# Reading the interface of a helical minibinder

The starting design is a 77-residue minibinder that lays its helices 2, 3 and 4 against a mostly helical face of a putative bacterial pterin-4-alpha-carbinolamine dehydratase. Every structure and every statement about binding here is computed, not measured.

Target: MKPTKLNLQEIDLRMLELNTATDQSWQLQGDKLTATYKFSDFPQAFAFMTAVAIHAEKINHHPDWSNAYNKVSFSLSTHEIGGISNLDFVLAEEIRKLAEVFSCN

Starting design: MEEYIEEELKNLPPAYRAVLKVFKEALLELRYKSNSEAVRKVYENLEKLEESGSGDEEFRRIVRLAKEIAEAVLKEQ

Predicted structure:
Amino acid sequence: MKPTKLNLQEIDLRMLELNTATDQSWQLQGDKLTATYKFSDFPQAFAFMTAVAIHAEKINHHPDWSNAYNKVSFSLSTHEIGGISNLDFVLAEEIRKLAEVFSCN
Amino acid sequence: MEEYIEEELKNLPPAYRAVLKVFKEALLELRYKSNSEAVRKVYENLEKLEESGSGDEEFRRIVRLAKEIAEAVLKEQ
């Protein structure tokens, strides 16, 4: 899948779809999609990150991200187009779905 | 067993092998710095993910291998 740069109207629409009634974690900060997810402990955060890594490799699009104990923070953008692409949203949507698996009880 | 896991890894695209190799090394470090219970919790969360049906067949196969790696790390004490 090749990245396609999104304009502001496309980004606004995709942000509304990305953030759901139960998960409003995603923000637009400059040219980056950002979110922080908090898990019950480090083992849960780590399992989540492993699953994210598998999806990132599947689509060949990898996040800038960090982990501090039970928190995982994301800062998504597409360097080769100098902005936010469709792949940033594809990855963010998969991240949200994975977080629901671990946080939904 | 580990021989089974290594054979399955060889049948994966090389990038997935790299992800799972890093995962295994991180689990060994987690066991060392914390305890086997932390690794068991990783296993349980991967099991929850596998049972959820999330992702396609390839994704689920790789999640299963990650779970099996965690199990092997637990047994190698």

Binder helix 2 runs from the target's E57 and K58 past T50 to F46 and F42. Helix 3 stretches from the target's D41 and P43 to a nonpolar patch of L98, V101 and F102. Helix 4 covers the target's A51, I54 and H55. Each mutant is built from the working design, the best so far, and compared with it. Swaps always name binder residues.

## Helix 3 and its neighbours

In L20A+L46M+I62V, the predicted interaction with the target is greatly weakened. The binder's L46 originally rests on target A47 and its I62 on target I54, while L20 makes no lasting contact. The mutant has no reliable placement, so the loss cannot be traced to one swap.

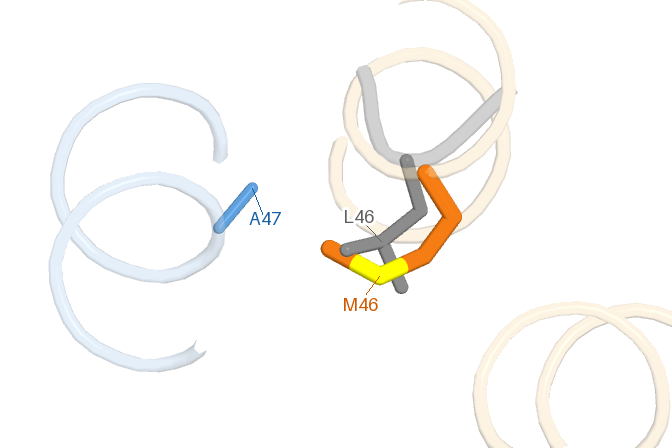
L46M near target A47, overlaid on the earlier pose, with the old side chain gray, the new one orange and target residues blue. Throughout, dashed lines are the polar contacts of just the one model drawn; a bond that most other predictions lack is treated as absent in the text.

V42F+R64K is predicted to bind far worse. The binder's V42 sits against target P43 and F46, and R64 has no regular partner. An aromatic ring needs more room than valine, but the mutant's position is too uncertain to show whether that matters.

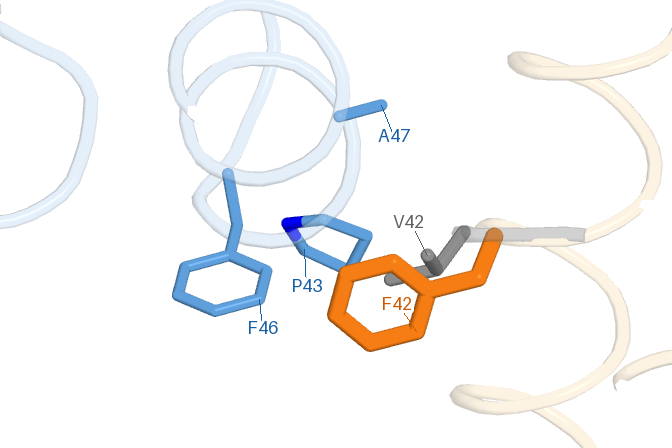
V42F with target P43, F46 and A47.

The modelled interface of S52P+F59M is much poorer than the working design's. The binder's S52 meets target V101, and its F59 covers target A51, I54 and H55. No dependable pose emerges. Proline lacks the backbone NH that a helix uses for hydrogen bonding, so it may disturb helix 3.

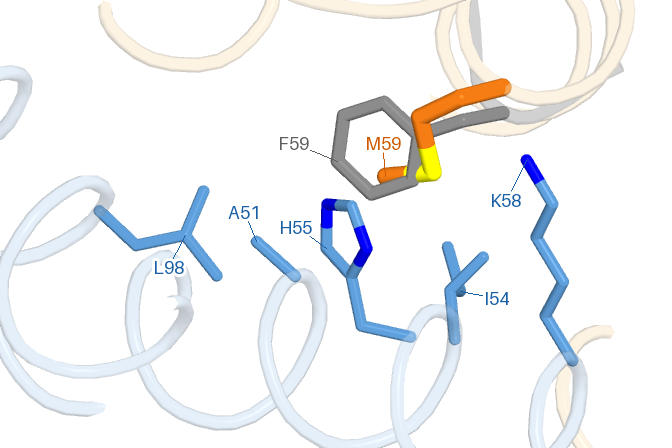
F59M with target A51, I54, H55, K58 and L98.

With V42A+L49F, the predicted interaction weakens sharply. The swaps trim the side chain against target P43 and F46 and enlarge the one against target L98, V101 and F102. The complex is left unresolved, and either change could spoil the fit of helix 3.

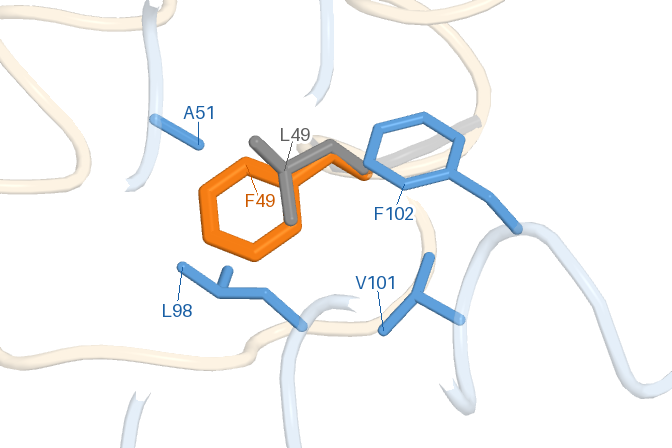
L49F overlaid on the earlier pose, with target A51, L98, V101 and F102.

K41L+I62Y probably binds far worse, by prediction. Leucine cannot keep the salt bridge from binder K41 to target D41, and tyrosine adds bulk where isoleucine meets target I54. Both are plausible costs, though the mutant gives no trustworthy pose to check.

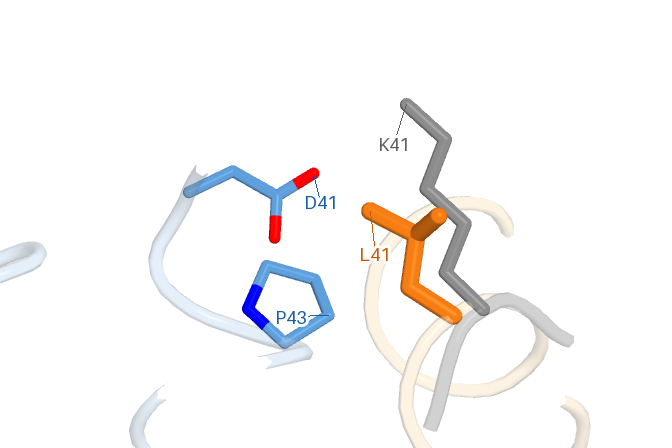
K41L overlaid on the earlier pose, with target D41 and P43.

## Helices 2 and 4 along the target's central helix

The computed interface of F23L+I62N is worse than the working design's. The binder's F23 lies on target F46 and T50, and the second swap offers a polar amide to the nonpolar target I54. That mismatch may contribute, but the new contacts cannot be established.

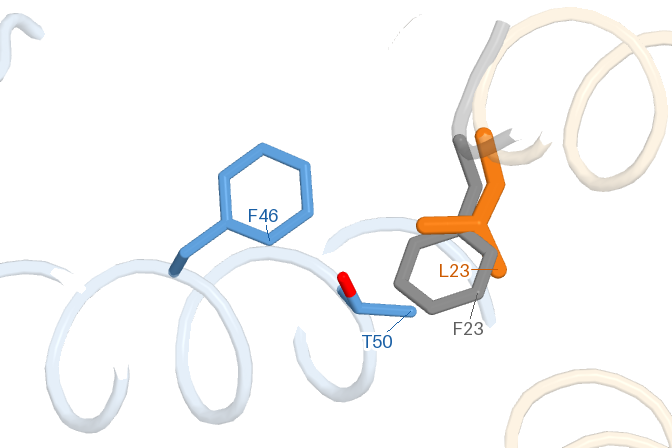
F23L with target F46 and T50.

In Y16E+L49V+V63M, the predicted interaction is preserved. Binder Y16 leans on target E57 and K58, whereas glutamate only grazes K58. Valine at 49 keeps target F102 but gives up L98 and V101, while methionine at 63 reaches target A51. Gains may offset losses, and the starting design remains the working design.

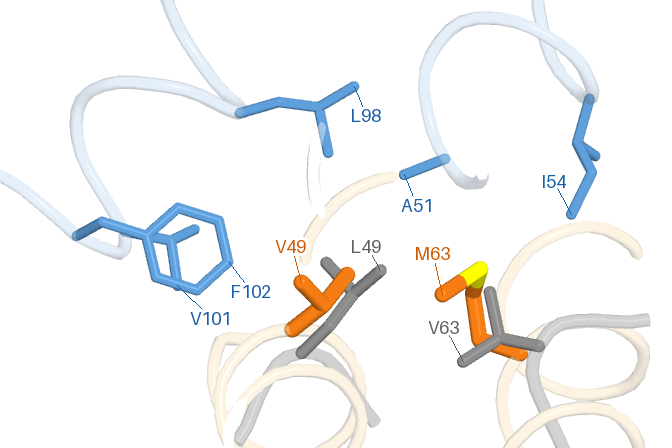
L49V and V63M with target A51, I54, L98, V101 and F102.

D56N+F59L is expected to bind much worse. Asparagine removes the charge that pairs binder D56 with target K58, and leucine replaces the ring over target A51, I54 and H55. With no reliable pose, the lost salt bridge is only a suspect.

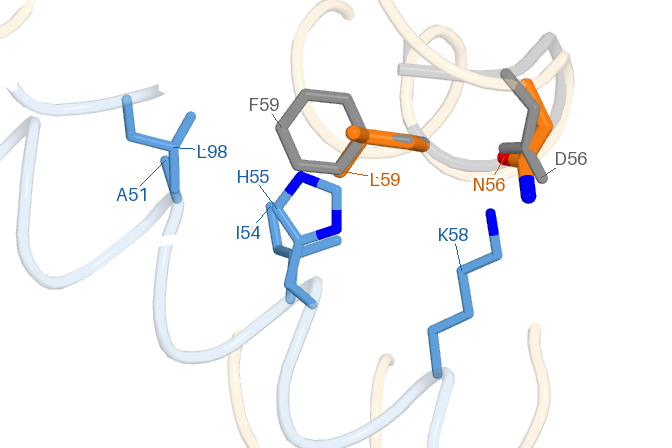
F59L and D56N overlaid on the earlier pose, with target A51, I54, H55, K58 and L98.

For V19L+L27I, the modelled interface is far poorer. Binder V19 has no steady partner, and L27 touches target F46. Both swaps are conservative, yet the mutant cannot be placed with confidence, and the old contacts do not explain why.

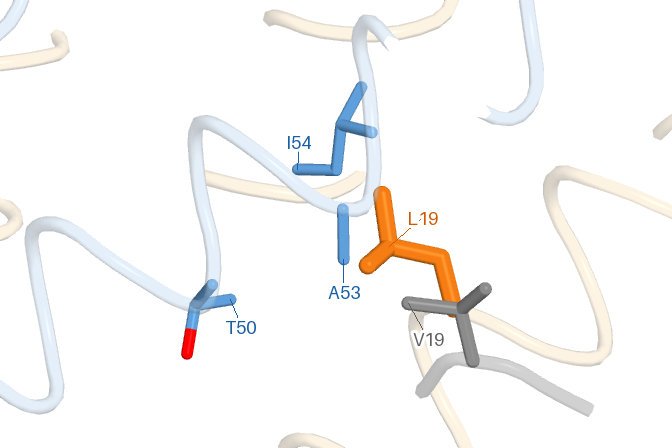
V19L overlaid on the earlier pose, with target T50, A53 and I54.

With F23V+N45S+F59E, the predicted interaction is greatly strengthened, and this becomes the working design. Glutamate at 59 lies along target I54, H55 and K58 and hydrogen-bonds to H55. Its carbon stem and acidic tip plausibly suit this spot, where a nonpolar surface meets basic residues.

The other swaps shed contacts. Valine at 23 only brushes target F46 and T50, and serine at 45 keeps target F102 but loses the hydrogen bond to Q44. Elsewhere, binder Y16 gains target I54 and a hydrogen bond to the K58 backbone, and binder L46 gains target T50. Smaller side chains may let the helices settle differently, but no swap can take the credit alone.

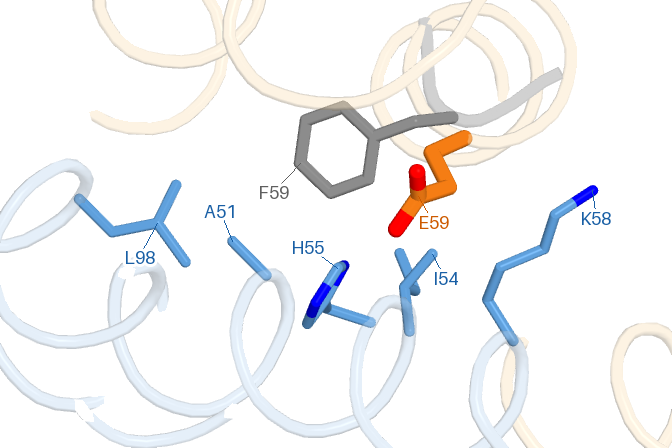
F59E with target A51, I54, H55, K58 and L98.

V19I+V63I is predicted to bind far better, and both swaps are carried forward. Both valines only skim target I54. Isoleucine at 19 now rests on target A53, while the one at 63 lightly touches target A51 and I54, and binder V23 settles onto target F46. The added carbons probably fill gaps. Leucine at 19 fared badly, though with another partner swap and in an earlier design, so shape may matter as well as size.

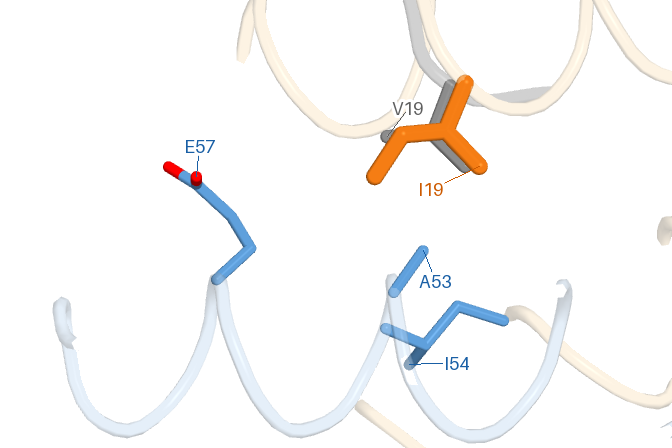
V19I with target A53, I54 and E57.

## The loop and the rim of the interface

The computed interface of L49W+G55N+D56K is far worse than the working design's. Binder L49 now nestles among target A47, A51, V101 and F102, where tryptophan may be too large. The loop loses a flexible glycine near target E94, and lysine at 56 turns the salt bridge with target K58 into a potential repulsion. No credible pose separates these effects.

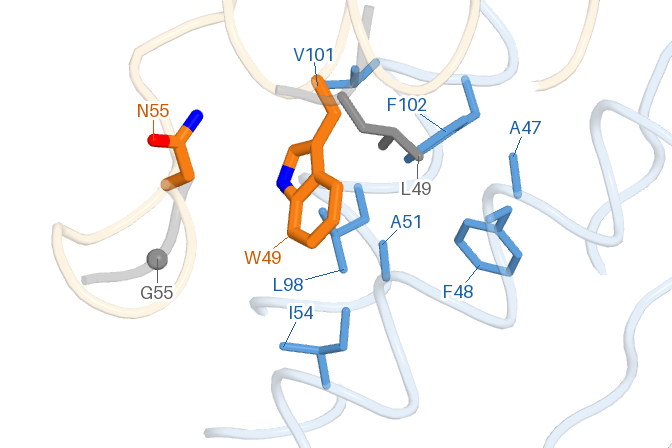
L49W and G55N with target A47, F48, A51, I54, L98, V101 and F102.

In A15G+A38D, the predicted interaction is strengthened, and the pair joins the working design. Glycine at 15 retains little of alanine's contact with target E57, while aspartate at 38 meets target P43 more fully. Binder I19 gains target I54 and E57, and binder V23 gains target T50. Binder Y16 loses its hydrogen bonds to the target backbone, and binder S54 its bond to target E94, so closer packing of helix 2 may outweigh these losses.

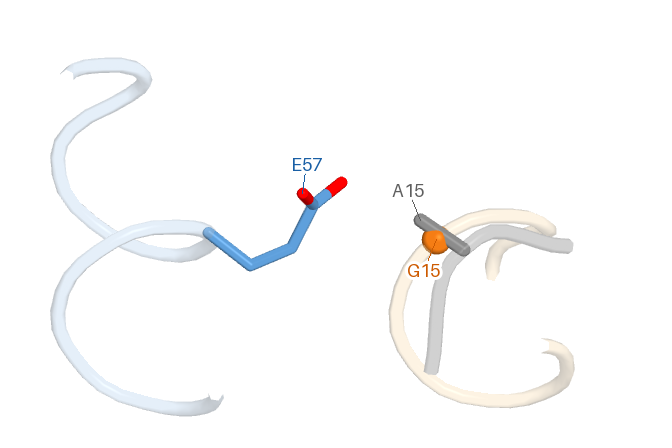
A15G with target E57.

E7R+Y16L+S52A is expected to bind about equally well and is not kept. Binder position 7 stays out of the interface, leucine at 16 touches target I54 and E57 as tyrosine does, and alanine at 52 still meets target V101. Neither hydroxyl appears essential here.

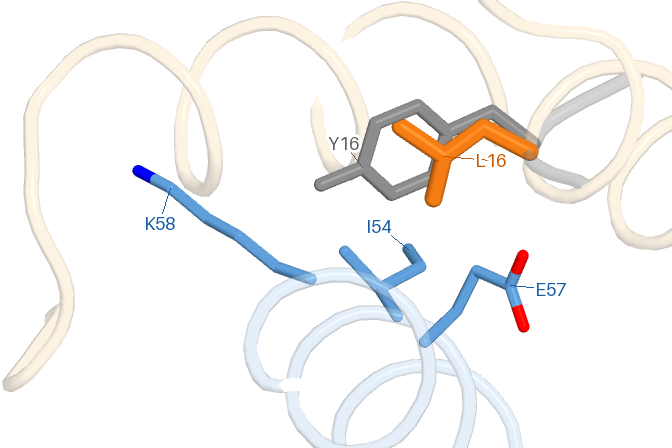
Y16L with target I54, E57 and K58.

The modelled interface of V42F+I62V roughly matches the working design's, which stays unchanged. Phenylalanine at 42 keeps target F46 and trades P43 for A47, and valine at 62 still reaches target I54. Each swap appeared earlier in a mutant that fared far worse, so those losses probably depended on the accompanying swaps or the surrounding design.

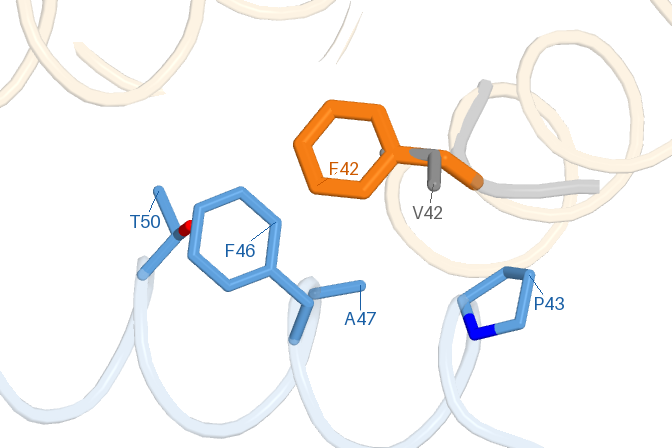
V42F with target P43, F46, A47 and T50.

With K48F+S54V, the predicted interaction is preserved, and neither swap is adopted. Phenylalanine at 48 lies against target F102, as lysine does. Valine at 54 firms up serine's faint contact with target K97 and L98, but binder E59 now sits near the like-charged target E94, which may cancel any gain.

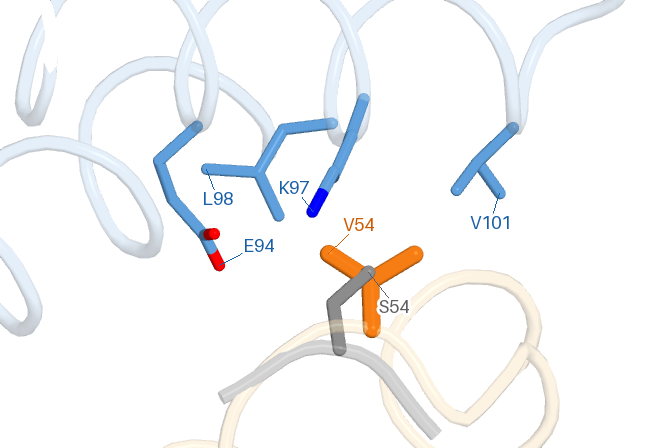
S54V with target E94, K97, L98 and V101.

## The whole interface

The best design carries A15G+V19I+F23V+A38D+N45S+F59E+V63I. It is predicted to bind far better than the starting design, with a confidently modelled interface.

Final design: MEEYIEEELKNLPPGYRAILKVVKEALLELRYKSNSEDVRKVYESLEKLEESGSGDEEERRIIRLAKEIAEAVLKEQ

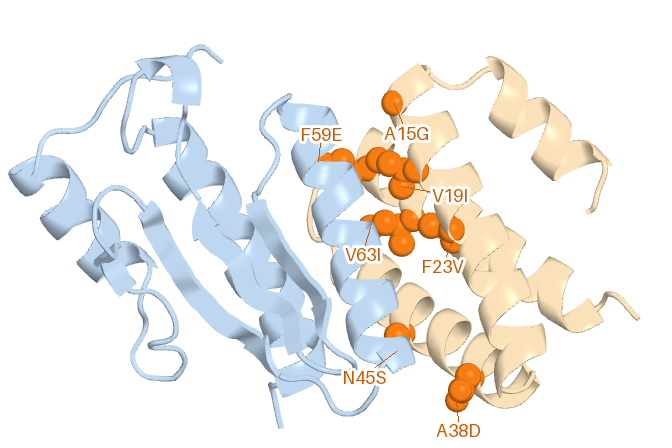
The final complex, with the target pale blue, the binder pale orange and side chains that differ from the start as orange spheres.

The predictions favor moderately sized nonpolar side chains along the target's F46 to I54 stretch: isoleucine at binder position 19, valine at 23, leucine at 46, and isoleucine or valine at 62. Leucine at 49 spans target A47, A51, L98, V101 and F102, beside a small serine at 45. Positions 16, 42, 48 and 52 can accept alternatives.

Around this core, the predictions favor complementary charges: binder K41 against target D41, binder D56 and E58 against target K58, and binder E59 hydrogen-bonded to target H55. They argue against aromatic rings at 49, proline in helix 3, tyrosine or asparagine at 62, and removing the charge partners at 41 and 56. These cautions are inferences, since each comes from mutants carrying several swaps.